Side-chain substitutions in a nanobody against an Atheliaceae glycopeptide

This site on the glycopeptide from Atheliaceae mixes carboxylates, hydroxyl groups and nonpolar side chains across strands and loops. A binder must cover that uneven surface while compensating for the water it displaces from polar groups. All structures and binding effects here are model predictions, and experiments might show otherwise.

Target sequence: MVRLSTSIFTVLSILCTTASAGHSISVNNQCGYGTPTLSAPFTNGQPTNIAGGYSSSGDLTGFIIYLQNGNQCGANGENCLILEGTLNNGYSSVDISKIPPHSFNSPLAFSYTNGAGGRSCNSASCQCDYAAFCKTDDYGAQVGSPDPNASITVTFC

Starting nanobody: QVKLEESGGGLVQAGGSLRLSCAASERIPDNYAVAWFRQAPGAEREFVAVIIGGGKFTYYADSVKGRFTISRDNAKVTVYLQMNNLKREDTAVYFCAVKRRPSWYPHEGEYDYWGQGTQVTVSS

Numbering is sequential along each chain, not by an antibody scheme. Residues are the binder's unless assigned to the target. Each candidate is built from and compared with the reference, the best design so far.

The first candidate carries Glu110→Asp in CDR3, where the glutamate lies near the like charge of target Glu84. The calculation favors it, and it becomes the reference. Asp110 remains near that carboxylate, while His107 gains contact with target Pro101. The shorter side chain may ease repulsion or let the loop settle differently.

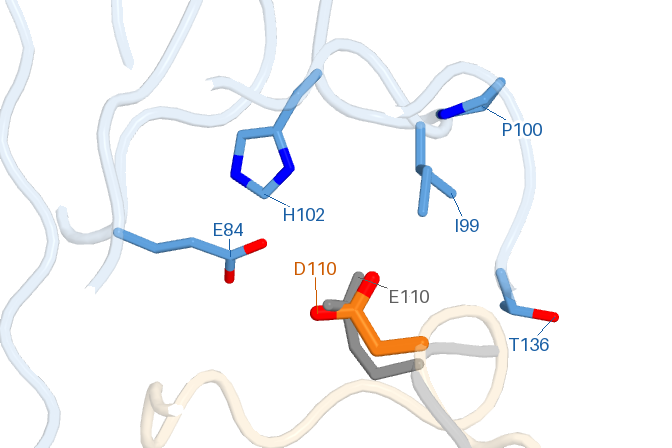
Glu110→Asp near target Glu84, with the old side chain gray, the new one orange and target residues blue. Only one of the repeated predictions is pictured each time, with dashes for its possible hydrogen bonds; the discussion ignores those that don't recur across predictions.

Asn31→Lys alters a CDR1 residue that rests against target Tyr91. This candidate is disfavored. Lysine touches the same tyrosine, so the contacts do not explain the result.

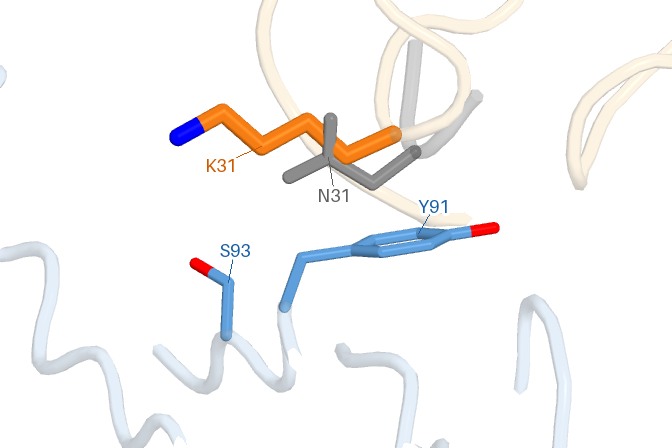
Asn31→Lys beside target Tyr91 and Ser93.

Ile52→Thr in CDR2 comes with Arg101→Glu in CDR3. The isoleucine touches target Thr61, and the arginine lies against target Phe133 and forms a salt bridge with target Glu84. The pair is strongly disfavored, and no reliable binding geometry emerges. Repulsion from the reversed charge is a likely cause, although neither substitution is tested alone.

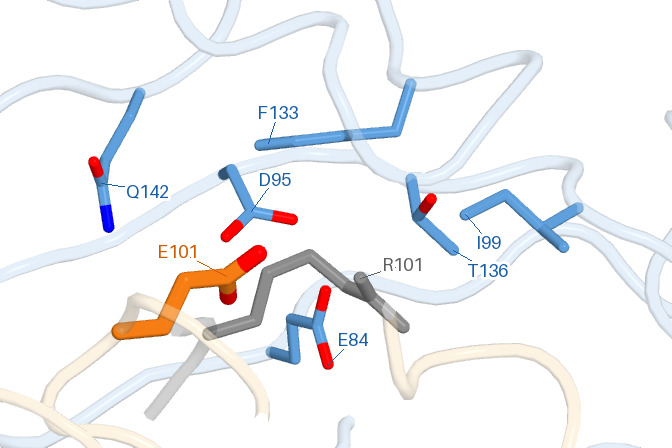
Arg101→Glu among target Glu84, Asp95 and Phe133.

Asp30→Ser and Gly53→Val replace a CDR1 residue with no steady contact and a CDR2 residue that grazes target Thr61. The calculation disfavors the combination. Ser30 reaches target Tyr91, Val53 finds no lasting partner, and Arg100 loses a hydrogen bond to target Tyr139. Branched valine may strain a loop suited to glycine, but either substitution could be responsible.

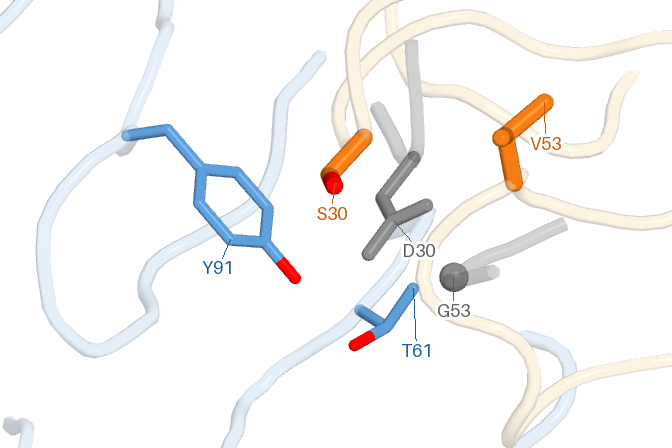
Asp30→Ser and Gly53→Val with target Thr61 and Tyr91.

Next, Phe57→Tyr in CDR2 accompanies Asp112→Trp in CDR3. Phe57 contacts target Pro41, Phe42 and Thr61, while Asp112 hydrogen-bonds to target Thr136 and Tyr139. This candidate is heavily disfavored. Tyr57 loses target Phe42, Trp112 leans on target Tyr139 without either hydrogen bond, and Arg100, Trp104 and Tyr105 also shed contacts. The bulky indole may displace CDR3, though the added hydroxyl could also contribute.

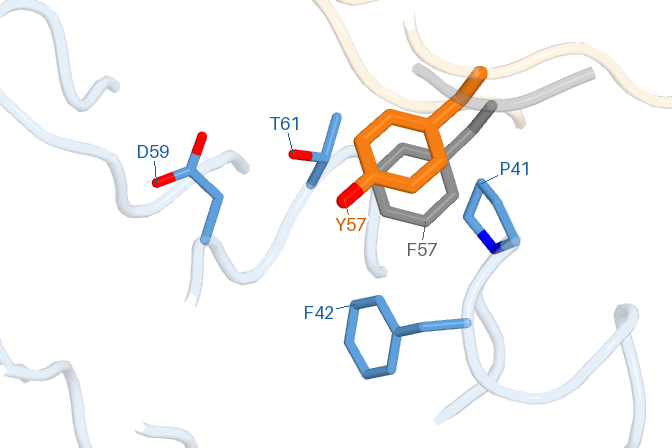
Phe57→Tyr near target Pro41, Phe42 and Thr61.

Lys56→Glu is paired with Tyr105→Arg. In CDR2, Lys56 forms a salt bridge with target Asp59; in CDR3, Tyr105 sits among target Ile64, Asn76, Pro101 and His102 and hydrogen-bonds to target Glu78. The calculation disfavors the pair. Glu56 has no stable partner, while Arg105 bonds to target Glu84 and His102. The new salt bridge apparently cannot offset losing the old one together with the aromatic ring.

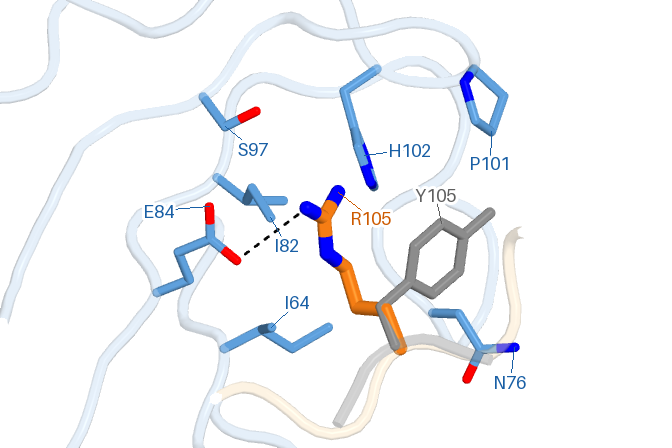
Tyr105→Arg among target Ile64, Glu84 and His102.

Tyr111→Leu changes a CDR3 residue that only brushes target Thr136. It is favored and carried forward. Leucine is equally peripheral, but Pro102, Ser103 and Trp104 gain contacts with target Glu84, Ile64 and Ser39, respectively. Other interactions lapse, including the Lys56 salt bridge, which suggests an indirect effect on how the loops sit.

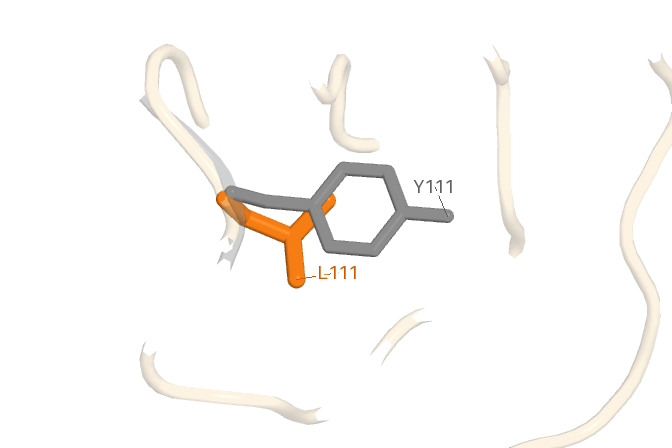
Tyr111→Leu, with no target residue close enough to draw.

Trp104→Asn replaces a CDR3 ring lodged among target Ala40, Pro41, Gly45 and Ile64. The tryptophan also hydrogen-bonds to target Ser39 and, backbone to backbone, to target Gly62. The calculation strongly disfavors the substitution and cannot place the binder with confidence. A small polar amide probably leaves this largely nonpolar pocket unfilled.

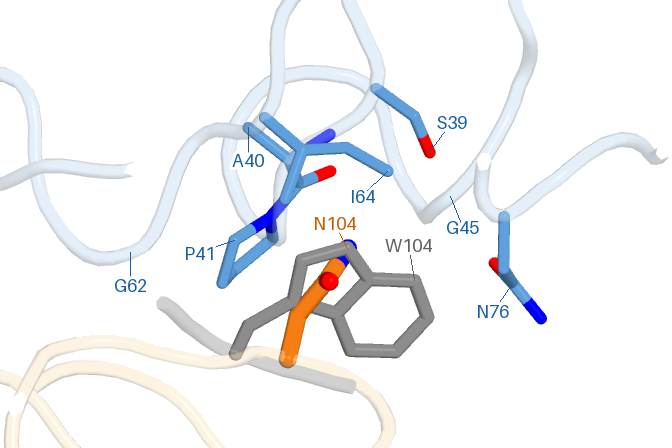
Trp104→Asn among target Ser39, Pro41 and Ile64.

Ile52→Leu moves the branch point of the side chain touching target Thr61. The calculation is essentially indifferent, and the reference stands. Leu52 meets target Pro41 instead, apparently exchanging one modest contact for another.

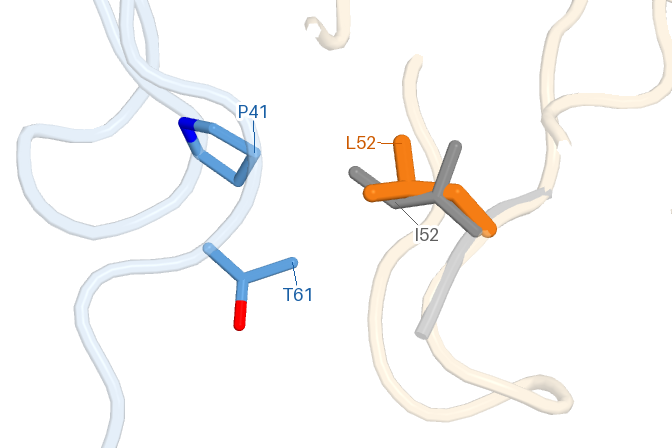
Ile52→Leu with target Pro41 and Thr61.

Gly53→Asn and Phe57→Leu both fall in CDR2, where the glycine skims target Thr61 and the phenyl ring covers target Pro41 and Thr61. Together they are strongly disfavored. Leu57 keeps both partners and Asn53 has no steady one, so the contacts explain little. Lost aromatic surface or lost backbone freedom could account for the penalty.

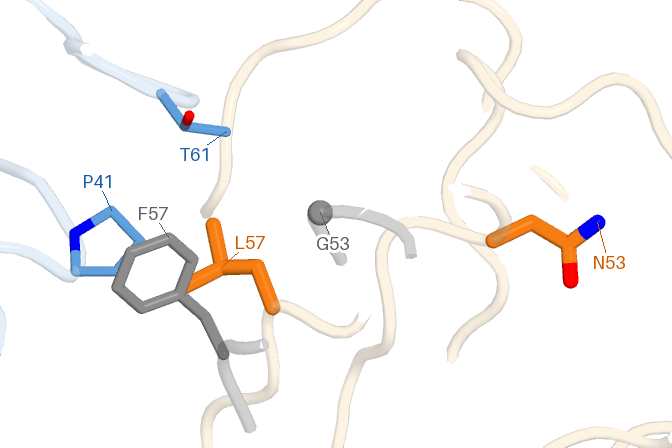
Phe57→Leu and Gly53→Asn near target Pro41 and Thr61.

Arg101→Tyr changes only the residue that engages target Glu84 and Phe133. It is disfavored by a wide margin, with no dependable binding mode. Like glutamate, tyrosine lacks a positive charge, which points to the salt bridge as an anchor.

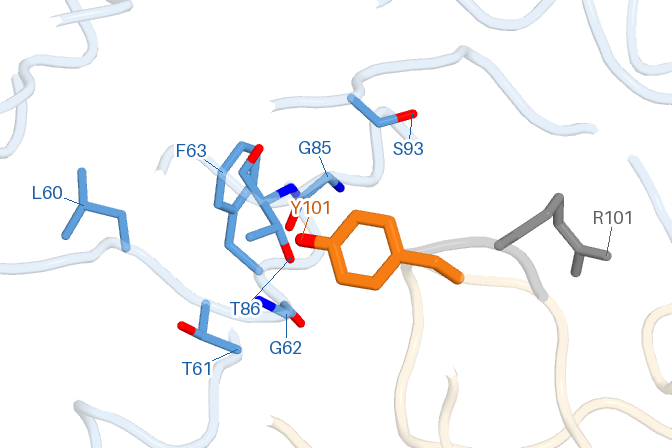
Arg101→Tyr laid onto the earlier design's pose, near target Thr61, Gly85 and Thr86.

Trp104→Phe alters the ring enclosed by target Ala40, Pro41, Gly45 and Ile64, while Leu111→Tyr restores the original residue at the marginal contact with target Thr136. The calculation favors this candidate, making it the reference. Phe104 keeps those neighbors and the backbone bond to target Gly62, and touches target Ser39 without a hydrogen bond. Arg100 regains a backbone hydrogen bond to target Gln142. Only Phe104 distinguishes this design from the already surpassed first candidate, so the smaller ring appears to fit better.

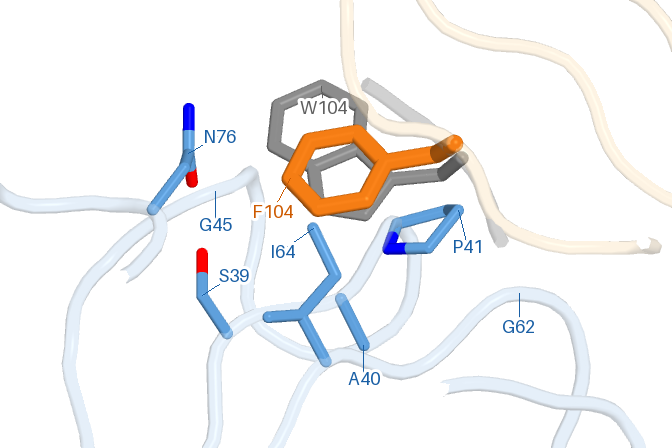
Trp104→Phe among target Ser39, Pro41 and Ile64.

Asp112→Met replaces the carboxylate that hydrogen-bonds to target Thr136 and Tyr139. It is neither clearly favored nor disfavored, so aspartate stays. Methionine lies against target Thr136 and Asp137, and this packing may compensate for the lost bonds.

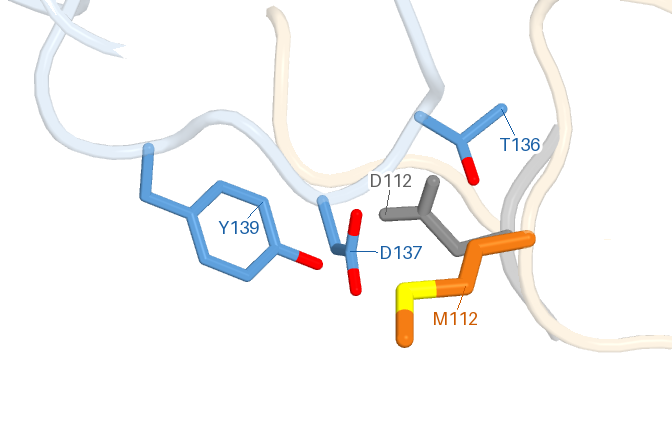
Asp112→Met beside target Thr136, Asp137 and Tyr139.

Pro102→Arg alters a CDR3 residue seated on target Gly85, Thr86 and Ser93. The calculation disfavors it. Arginine keeps the backbone hydrogen bond to target Thr86 and adds a bond to the backbone of target Tyr91, but packs only against target Ser93. Proline's compact, rigid ring probably suits this strand surface better.

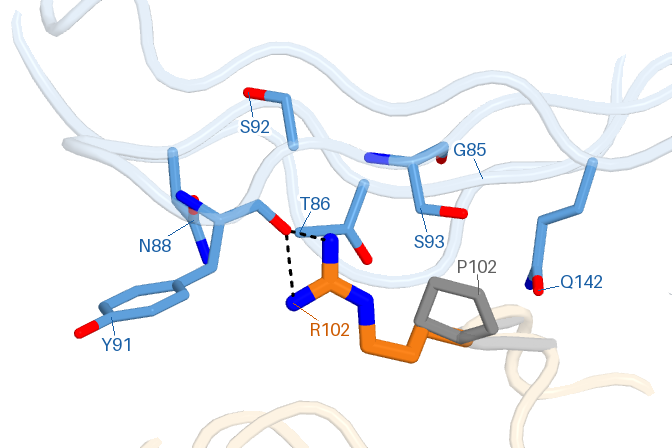
Pro102→Arg near target Thr86, Tyr91 and Ser93.

Gly53→Phe, at the fringe of target Thr61, comes with Tyr105→Ile, whose original side chain contacts target Ile64, Asn76, Glu78, Pro101 and His102. The combination is disfavored. Phe53 makes no lasting contact, and Ile105 touches target Ile64, Ile82 and His102, while His107 takes over the hydrogen bond to target Glu78. Reduced coverage at position 105 or crowding at 53 may be responsible.

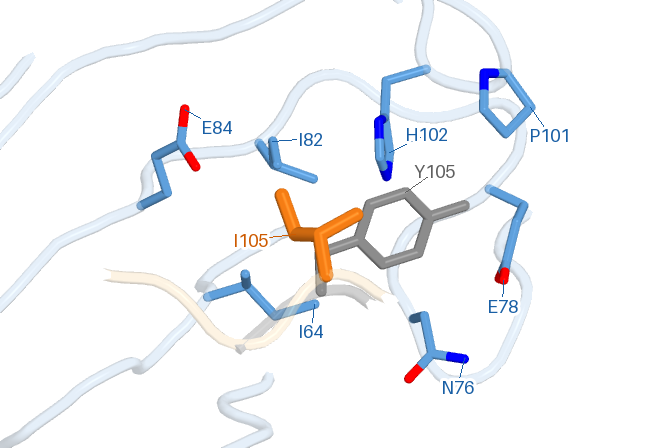
Tyr105→Ile among target Ile64, Glu78 and His102.

The best design overall carries Glu110→Asp and Trp104→Phe. The calculation strongly favors it over the start and models its interface with confidence.

Final nanobody: QVKLEESGGGLVQAGGSLRLSCAASERIPDNYAVAWFRQAPGAEREFVAVIIGGGKFTYYADSVKGRFTISRDNAKVTVYLQMNNLKREDTAVYFCAVKRRPSFYPHEGDYDYWGQGTQVTVSS

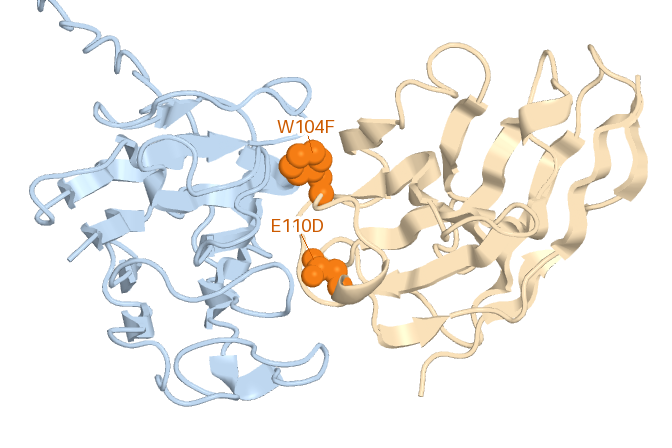
The final complex, with the target pale blue, the binder pale orange and side chains that differ from the start as orange spheres.

The predictions favor an interface carried by CDR3: arginine at 101 to pair with target Glu84, proline at 102 against the strands, and an aromatic ring at 104, preferably phenylalanine, between target Pro41 and Ile64. Aspartate is preferred to glutamate at 110, while leucine at 52 and methionine at 112 are tolerated. Tyr105, Gly53 and Phe57 seem worth keeping, although that evidence comes only from paired substitutions. For predicted binding, the changes to avoid are loss of the positive charge at 101, a small polar residue at 104, arginine at 102 and lysine at 31.